The starting design is a minibinder of three helices and a pair of strands, modelled against an SH3 domain-containing protein from Enterococcus.

Starting binder: QSLYNVSPNYAEYTPDQKRLHDLFMDSLPKYIDENPSNLTYKGDGEVELTAEILQRIFDRLIKKYPDISKEERRVLAIIVSHVFDVTILLQ

Target: NTVYYKKQNINTTATLNIRSTASTSGSIVGSLSQGSTVTATAVKNGTSVNGNNKWYYVSGKGWVSGAYLTKTATNASSSNSSANNSSSTKYHTIKS

Computed backbone of the complex, before any changes:
């Protein structure tokens, strides 16, 4: 899978596992609390979580699923889905 | 061995490993700014980082900082390979 460089801020909508790879099989190496703002520098396709296969590399931390975050930069590849689908419904305490 | 035992977890990096990781990550936007015609853009500001591009950035960084030791080059190659799921070759 191809990795793309894009520096953008992300805001978590749930507690989110940080993983060593862009996969739910990747080792959990940390977590981000709900409501965190962090900088992502890369994006790639990985394991689909709640219908979203995008994963973001958080500078100095690791990979996080796109299913439980919003972005402050342009997100054309997921624009319709992320605005409506990923916000808040199933996302308290999710560990993916 | 212990020189090449690099954790996948940045928080467990030694200070030197963090320095190397951060040096490479800081070089990405600089390379992109300096070489816009040699890159593939997906639109929306996304720039494709193929194994070839990452290798090229790695090689240029090593030339730019010749005081990075052979051992440190191996560590950096492992870090980049880990983060981006690619294989970085020395020399």
């Amino acid at each position: 899978n191809t990795v793309y460089y894009k520096k953008q801020n992300i805001n978590t909508t749930a507690t989110l596992n940080i993983r060593s790879t862009a996969s739910t099989s990747g080792s959990i190496v940390g977590s981000l609390s709900q409501g965190s703002t962090v900088t992502a520098t890369a994006v790639k396709n990985g394991t689909s979580v709640n219908g979203n296969n995008k994963w973001y590399y958080v500078s100095g931390k690791g990979w996080v699923s796109g299913a439980y975050l919003t972005k402050t930069a342009t997100n054309a590849s997921s624009s319709n889905s992320s605005a409506n689908n990923s916000s808040s419904t199933k996302y308290h305490t999710i560990k993916s | 061995q212990s020189l090449y035992n690099v954790s996948p977890n940045y928080a467990e990096y030694t200070p030197d490993q963090k320095r190397l990781h951060d040096l490479f990550m800081d070089s990405l936007p600089k390379y992109i700014d300096e070489n816009p015609s040699n890159l593939t853009y997906k639109g929306d500001g996304e720039v494709e980082l193929t194994a070839e591009i990452l290798q090229r950035i790695f090689d240029r960084l090593i030339k730019k900082y010749p005081d990075i030791s052979k051992e440190e080059r191996r560590v950096l190659a492992i870090i980049v390979s880990h983060v981006f799921d690619v294989t970085i070759l020395l020399q």

Every structure and binding effect described here is a computer prediction, not a measurement.

The binder's second strand lies alongside a target strand, with Val47 and Leu49 hydrogen bonding through the backbone to the target's Tyr5 and Val3. From the binder's first helix, Leu28, Pro29 and Ile32 gather around that same Tyr5, while His21 and Met25 meet the target's Tyr57. In the third helix, Val83 touches the target's Tyr57 and Trp63. Binder Asp44 and Asp85 form salt bridges with the target's Lys6 and Lys44, respectively.

Each step makes several substitutions in the binder and compares the result with the reference, the best design so far.

## Step 1: Positions 8, 28, 29 and 46

Problem: Does putting serine in place of Pro8, glutamate in place of Leu28, arginine in place of Pro29 and phenylalanine in place of Glu46 weaken binding?

Solution: Yes, predicted binding falls sharply, and no reliable pose emerges. Leu28 and Pro29 give the target's Tyr5 a nonpolar surface to rest against. Charging both may spoil it, though any of the substitutions could contribute.

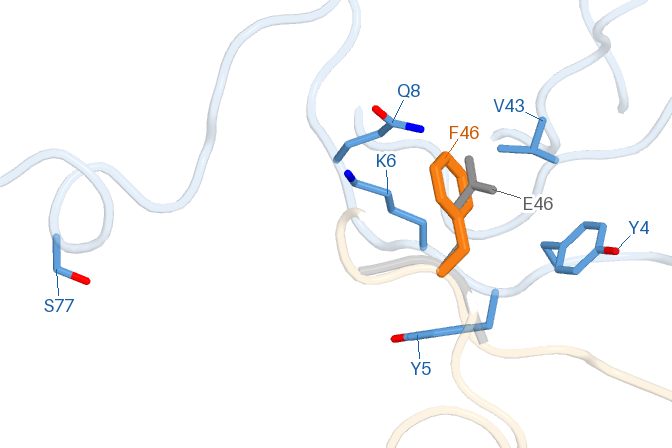
Phenylalanine (orange, new) in place of Glu46 (gray, old), near target Tyr4, Lys6 and Val43 (blue). These views use one predicted model apiece and draw its polar contacts as dashes; the text follows the consensus of the predictions, so the two can differ.

## Step 2: Positions 10, 29, 42 and 46

Problem: Does asparagine in place of Tyr10, with isoleucine for Pro29, tyrosine for Lys42 and leucine for Glu46, raise, lower or preserve binding?

Solution: It lowers predicted binding. Positions 29, 42 and 46 keep their packing partners, but the smaller Asn10 gives up tyrosine's contact with the target's Gly60. The binder shifts and its Met25 leaves the target's Tyr57, suggesting a looser fit on that side.

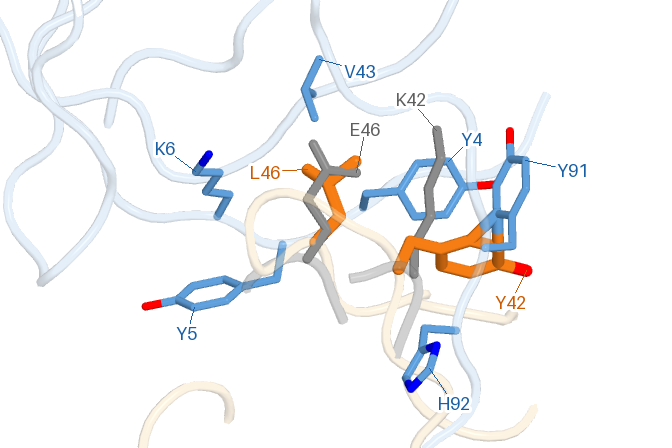
Leucine for Glu46 and tyrosine for Lys42 near target Tyr4 and Lys6, with the old binder laid onto the new pose.

## Step 3: Positions 28, 44, 46 and 48

Problem: Does binding improve with valine in place of Leu28, asparagine for Asp44, aspartate for Glu46 and glutamine for Glu48?

Solution: No, predicted binding declines steeply, leaving no trustworthy pose. Asparagine lacks the charge for a salt bridge with the target's Lys6, and shorter side chains at 28 and 46 may struggle to reach the target's Tyr5 and Tyr4.

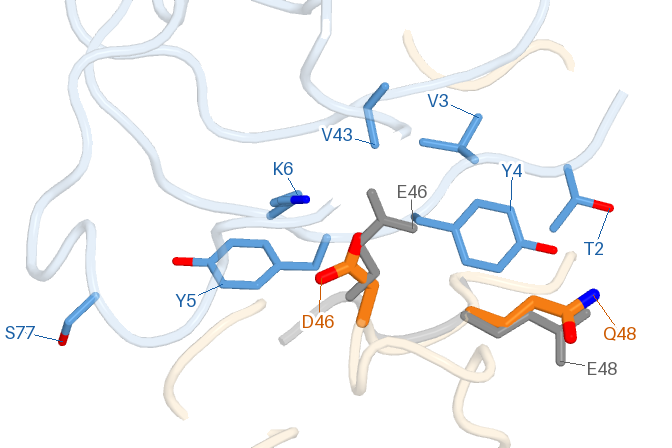
Aspartate for Glu46 and glutamine for Glu48, near target Thr2, Tyr4 and Lys6.

## Step 4: Positions 45, 46 and 49

Problem: What happens to the bound state with tyrosine in place of Gly45, tryptophan for Glu46 and arginine for Leu49?

Solution: It is predicted to be greatly destabilised, with no dependable pose. Leu49 nestles against the target's Val3 and Tyr5, probably a poor home for arginine's charge. Replacing flexible Gly45 may also strain the start of the binder's pairing strand.

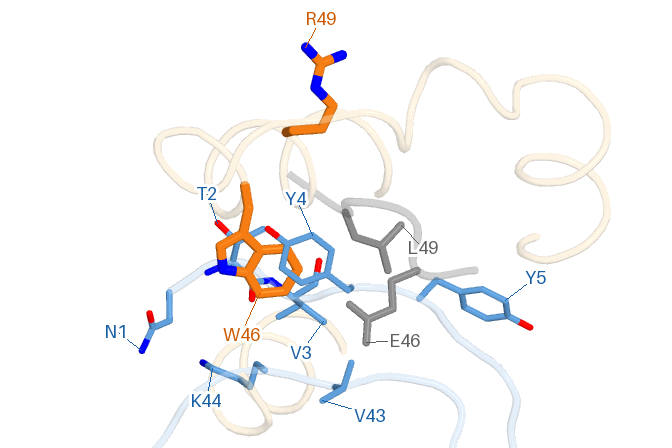
Tryptophan for Glu46 and arginine for Leu49 near target Val3, Tyr4 and Tyr5, laid onto the earlier pose.

## Step 5: Positions 9, 29, 32 and 48

Problem: Does methionine in place of Asn9, with valine for Pro29, phenylalanine for Ile32 and asparagine for Glu48, weaken binding?

Solution: Yes, predicted binding is far weaker, and the pose is unresolved. The replaced residues touch the target's Val29, Tyr5, Thr2 and Tyr4. The surface facing Tyr5 stays nonpolar, so shape may matter there too, but the cause cannot be located.

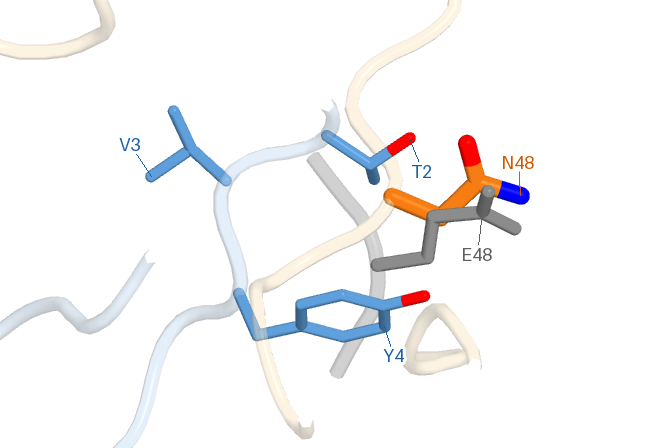
Asparagine for Glu48 near target Thr2, Val3 and Tyr4, laid onto the earlier pose.

## Step 6: Positions 12, 28, 83 and 85

Problem: Does asparagine in place of Glu12, with isoleucine for both Leu28 and Val83 and glycine for Asp85, raise, lower or preserve binding?

Solution: It raises predicted binding, and this design becomes the reference. Ile28 still meets the target's Tyr5. Ile83 keeps its backbone hydrogen bond to the target's Trp63, and its extra carbon may fit better against the target's Tyr57. Binder Glu46 and His82 gain contacts with the target's Val43 and Ser20, respectively. Position 12 stays off the interface, and Gly85 gives up the salt bridge to the target's Lys44, which appears dispensable.

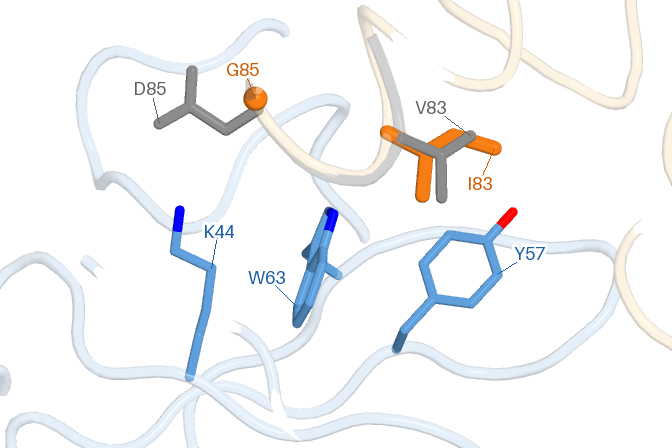
Isoleucine for Val83 and glycine for Asp85, near target Lys44, Tyr57 and Trp63.

## Step 7: Positions 28, 42, 83 and 84

Problem: Does binding improve with methionine in place of Ile28, Ile83 and Phe84, and glutamine for Lys42?

Solution: No, predicted binding declines. Each keeps its packing partner, although binder His82 leaves the target's Ser20. Flexible methionines may hold the target's Tyr5, Tyr57 and Val3 less snugly than branched or aromatic side chains do.

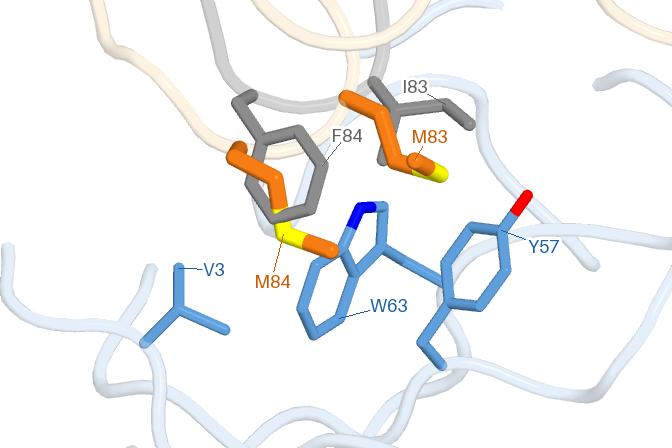
Methionine for Ile83 and Phe84, near target Val3, Tyr57 and Trp63.

## Step 8: Positions 28, 46 and 83

Problem: How is the bound state affected by proline in place of Ile28, alanine for Glu46 and phenylalanine for Ile83?

Solution: It is strongly destabilised in the model. Proline, which tends to disrupt helices, only grazes the target's Tyr5. Ala46 falls short of the target's Val43, and Phe83 loses the backbone hydrogen bond to the target's Trp63. The binder shifts, and its Asn9, Tyr10 and Met25 lose their contacts.

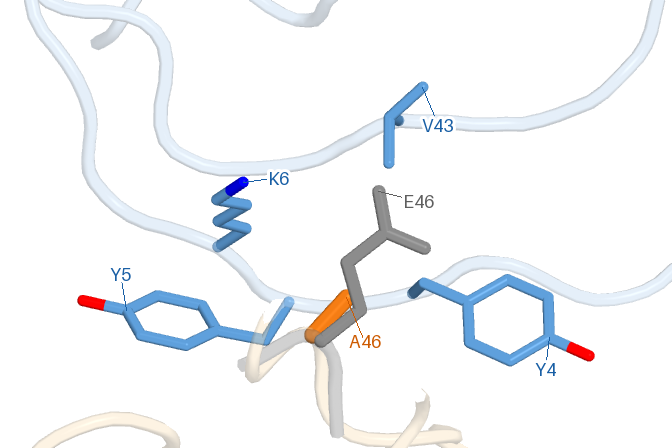
Alanine for Glu46, near target Tyr4, Lys6 and Val43.

## Step 9: Positions 37, 46 and 54

Problem: Does lysine in place of Ser37, with phenylalanine for both Glu46 and Leu54, weaken binding?

Solution: No, it strengthens predicted binding, giving a new reference. Phe46 covers the same target residues as glutamate, Tyr4, Lys6 and Val43, but its ring probably suits their hydrocarbon surfaces better. Phe54 reaches the target's Val3, which leucine does not, while Lys37 makes no lasting contact. Phe46 also appears in step 1, so the loss there probably comes from its companions.

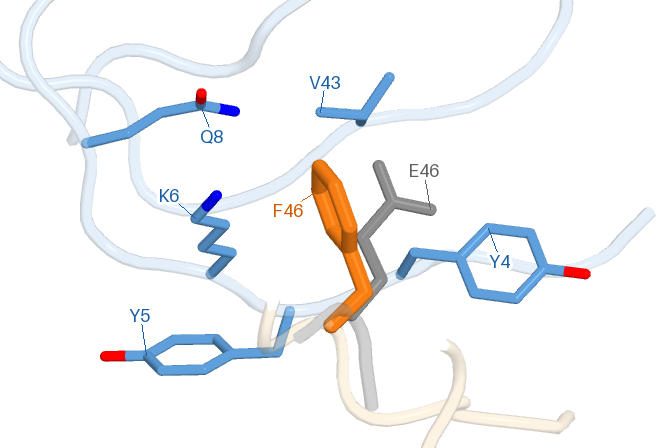
Phenylalanine for Glu46, near target Tyr4, Lys6 and Val43.

## Step 10: Positions 16, 60, 65 and 80

Problem: Does serine in place of Asp16, with tyrosine for Arg60, arginine for Tyr65 and isoleucine for Val80, raise, lower or preserve binding?

Solution: It raises predicted binding, and the reference moves to this design. None of these positions steadily touches the target, before or after, and binder His82 even loses a contact with the target's Thr21. The contacts do not explain the gain, though an effect on the binder's own fold is possible.

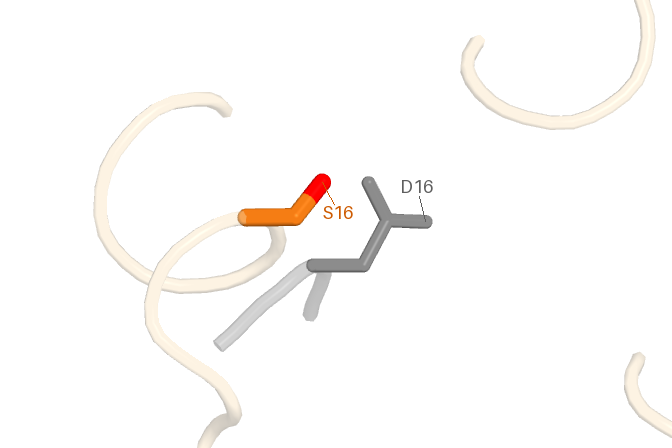
Serine for Asp16, with no target residue close enough to draw.

## Step 11: Positions 9, 44 and 47

Problem: Does binding improve with aspartate in place of Asn9, asparagine for Asp44 and leucine for Val47?

Solution: No, predicted binding declines sharply. All keep their contacts, although binder Pro29 slips off the target's Tyr5. Removing a negative charge near the target's Lys6, or adding one beside its nonpolar Val29, could be costly, but the contacts leave so large a drop mostly unexplained.

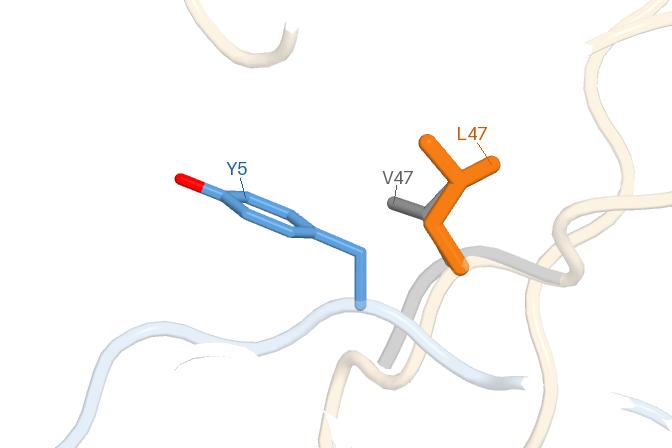
Leucine for Val47, beside target Tyr5.

## Step 12: Positions 8, 42, 44 and 54

Problem: What happens to the bound state with tyrosine in place of Pro8 and Lys42, and asparagine in place of Asp44 and Phe54?

Solution: It is predicted to be heavily destabilised. Small, polar Asn54 abandons the target's Val3, and the pose shifts. Binder Leu49 also stops packing on Val3, while Ile83 loses its hydrogen bond to the target's Trp63 and Phe84 leaves that ring. The nonpolar core of the interface appears to loosen.

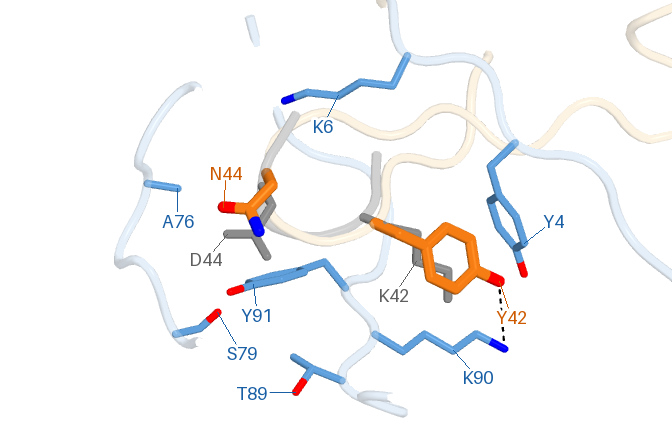
Asparagine for Asp44 and tyrosine for Lys42 near target Tyr4 and Lys6, with the old binder laid onto the new pose.

## Step 13: Positions 46, 47, 54 and 83

Problem: Does glutamate in place of Phe46, with tyrosine for Val47 and leucine for both Phe54 and Ile83, weaken binding?

Solution: Yes, predicted binding weakens. Glu46 misses the target's Val43, Leu54 misses its Val3, and binder Phe84 leaves the target's Trp63. Tyr47 and Leu83 keep their backbone hydrogen bonds, so reduced nonpolar packing is a plausible cause.

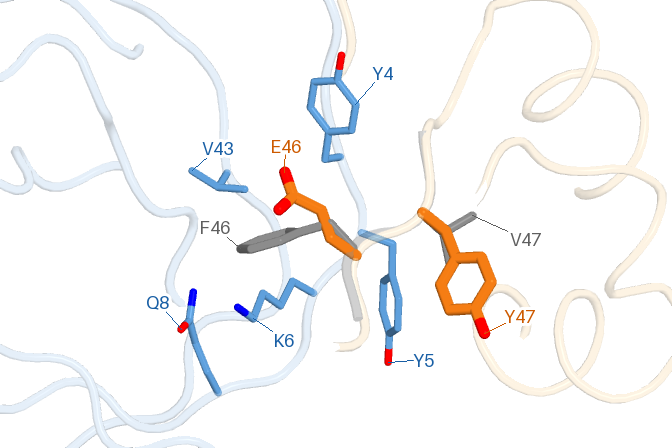
Glutamate for Phe46 and tyrosine for Val47, near target Tyr4, Tyr5 and Val43.

## Step 14: Positions 46, 47, 80 and 83

Problem: Does glutamate in place of Phe46, with tyrosine for Val47, valine for Ile80 and leucine for Ile83, raise, lower or preserve binding?

Solution: It lowers predicted binding, even with Phe54 retained. Glu46 again misses the target's Val43. Leu83 keeps its hydrogen bond to the target's Trp63 but no longer packs against it, hinting that side-chain shape matters here.

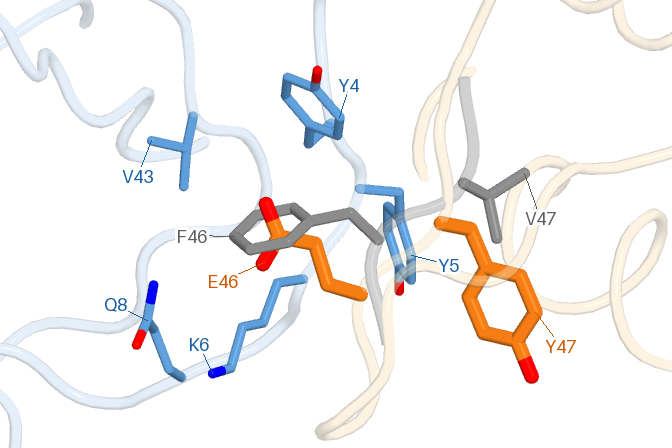
Glutamate for Phe46 and tyrosine for Val47, near target Tyr5, Lys6 and Val43.

## Step 15: Positions 3, 42, 47 and 60

Problem: Does binding improve with tyrosine in place of Leu3 and Val47, valine for Lys42 and glutamate for Tyr60?

Solution: No, predicted binding declines. Val42 still rests on the target's Tyr4, Tyr47 still pairs with the target's Tyr5, and positions 3 and 60 stay off the interface. The contacts offer no explanation, though Tyr47 recurs from steps 13 and 14.

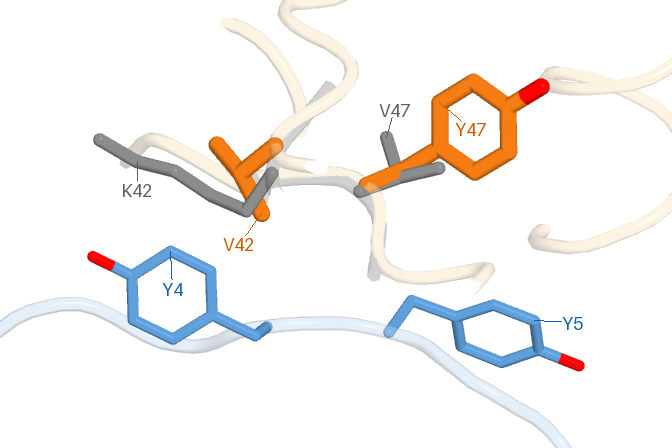
Tyrosine for Val47 and valine for Lys42, near target Tyr4 and Tyr5.

## Step 16: Positions 9, 28 and 83

Problem: How is the bound state affected by isoleucine in place of Asn9 and tryptophan in place of Ile28 and Ile83?

Solution: It is severely destabilised in the model. The tryptophans reach further, Trp28 to the target's Thr41 and Trp83 to its Ser20, Lys61 and Gly62. Yet binder His21 loses its hydrogen bond to the target's Tyr57, and binder Tyr10 and Phe54 lose their packing. The bulky rings may gain contacts by displacing more useful ones.

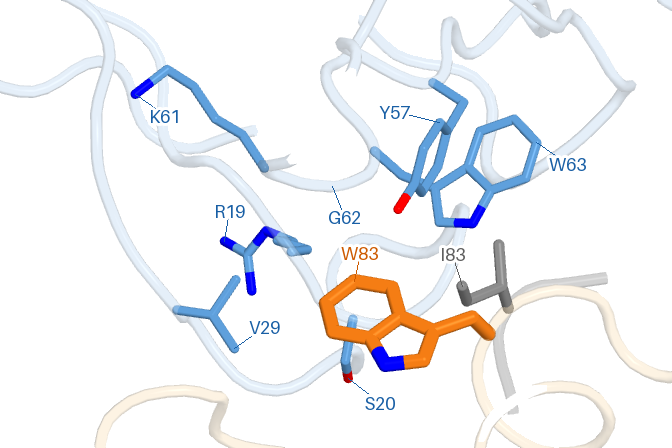
Tryptophan for Ile83, near target Ser20, Tyr57, Lys61 and Trp63.

## Step 17: Positions 28, 46, 54 and 80

Problem: Does leucine in place of Ile28 and Phe54, with glutamate for Phe46 and valine for Ile80, weaken binding?

Solution: Yes, restoring these starting residues weakens predicted binding. Leu28 still meets the target's Tyr5, but positions 46 and 54 lose the target's Val43 and Val3, and binder Phe84 leaves the target's Trp63. Val47 is intact this time, which strengthens the case for the phenylalanines.

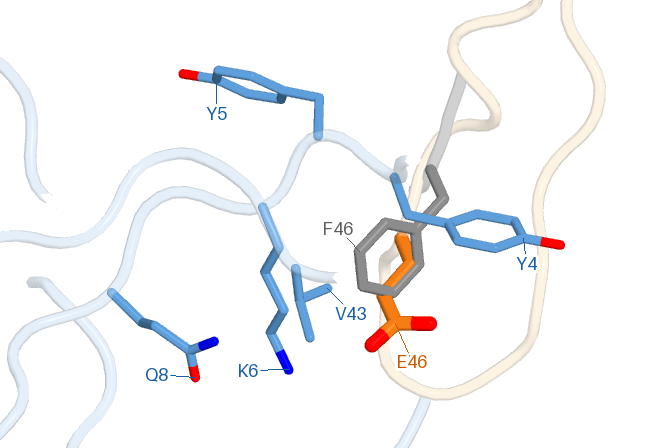
Glutamate for Phe46, near target Tyr4, Lys6 and Val43.

## Step 18: Positions 8, 9, 47 and 84

Problem: Does alanine in place of Pro8 and Val47, with aspartate for Asn9 and tyrosine for Phe84, raise, lower or preserve binding?

Solution: It greatly lowers predicted binding. The substituted positions keep their partners, but binder Asp44 loses its backbone hydrogen bond to the target's Lys6. Alanine favors strands less than valine does, and Tyr84 brings a polar hydroxyl toward the target's Val3 and Trp63. Either could contribute, as could Asp9, shared with step 11.

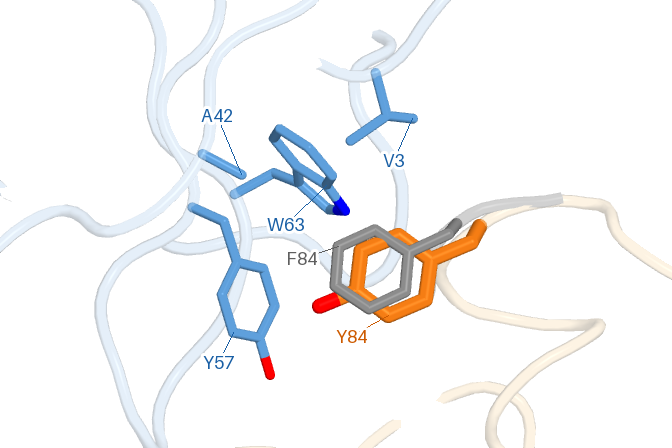
Tyrosine for Phe84, near target Val3, Ala42 and Trp63.

## Step 19: Positions 44, 46 and 84

Problem: Does binding improve with lysine in place of Asp44, glutamate for Phe46 and histidine for Phe84?

Solution: No, predicted binding declines steeply. The binder's new Lys44 keeps the backbone hydrogen bond to the target's Lys6 but may repel its charge. Glu46 loses the target's Val43, and the smaller, more polar His84 merely brushes the target's Val3 and Trp63.

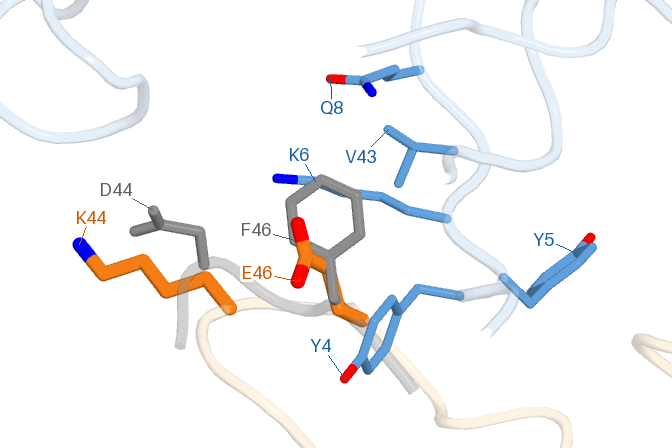
Glutamate for Phe46 and lysine for Asp44, near target Tyr4, Lys6 and Val43.

## The resulting design

The best design is the one from step 10, which also carries the substitutions of steps 6 and 9. It is predicted to bind far better than the start, with a confidently modelled interface.

Final binder: QSLYNVSPNYANYTPSQKRLHDLFMDSIPKYIDENPKNLTYKGDGFVELTAEIFQRIFDYLIKKRPDISKEERRVLAIIISHIFGVTILLQ

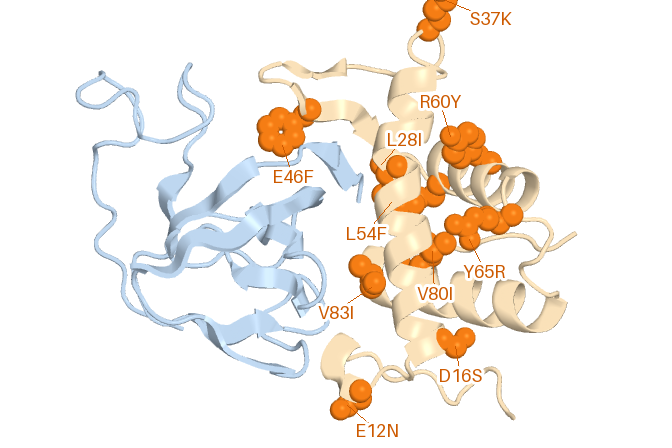
The final complex, with the target pale blue, the binder pale orange and side chains that differ from the start as orange spheres.

## What this target wants

The predictions favor a binder that pairs with the target's Val3 to Lys6 stretch through the backbones of Leu49, Val47 and Asp44, then surrounds that pairing with well-fitted nonpolar side chains. Phenylalanine is favored at binder position 46, over the target's Tyr4, Lys6 and Val43, and at 54 and 84, which join Leu49 around the target's Val3. The target's Tyr5 suits the compact binder cluster of Ile28, Pro29 and Ile32. Its Tyr57 and Trp63 suit isoleucine at binder position 83, with His21 and Met25 also holding Tyr57.

The predictions disfavor designs with charges facing the target's Val3 or Tyr5, proline at binder position 28, large rings at 28 or 83, or more polar residues at 54 and 84. Every design that replaces the binder's Asn9, Asp44 or Val47 is also predicted to bind less well. Since no substitution is tested alone, these preferences remain inferences from combinations.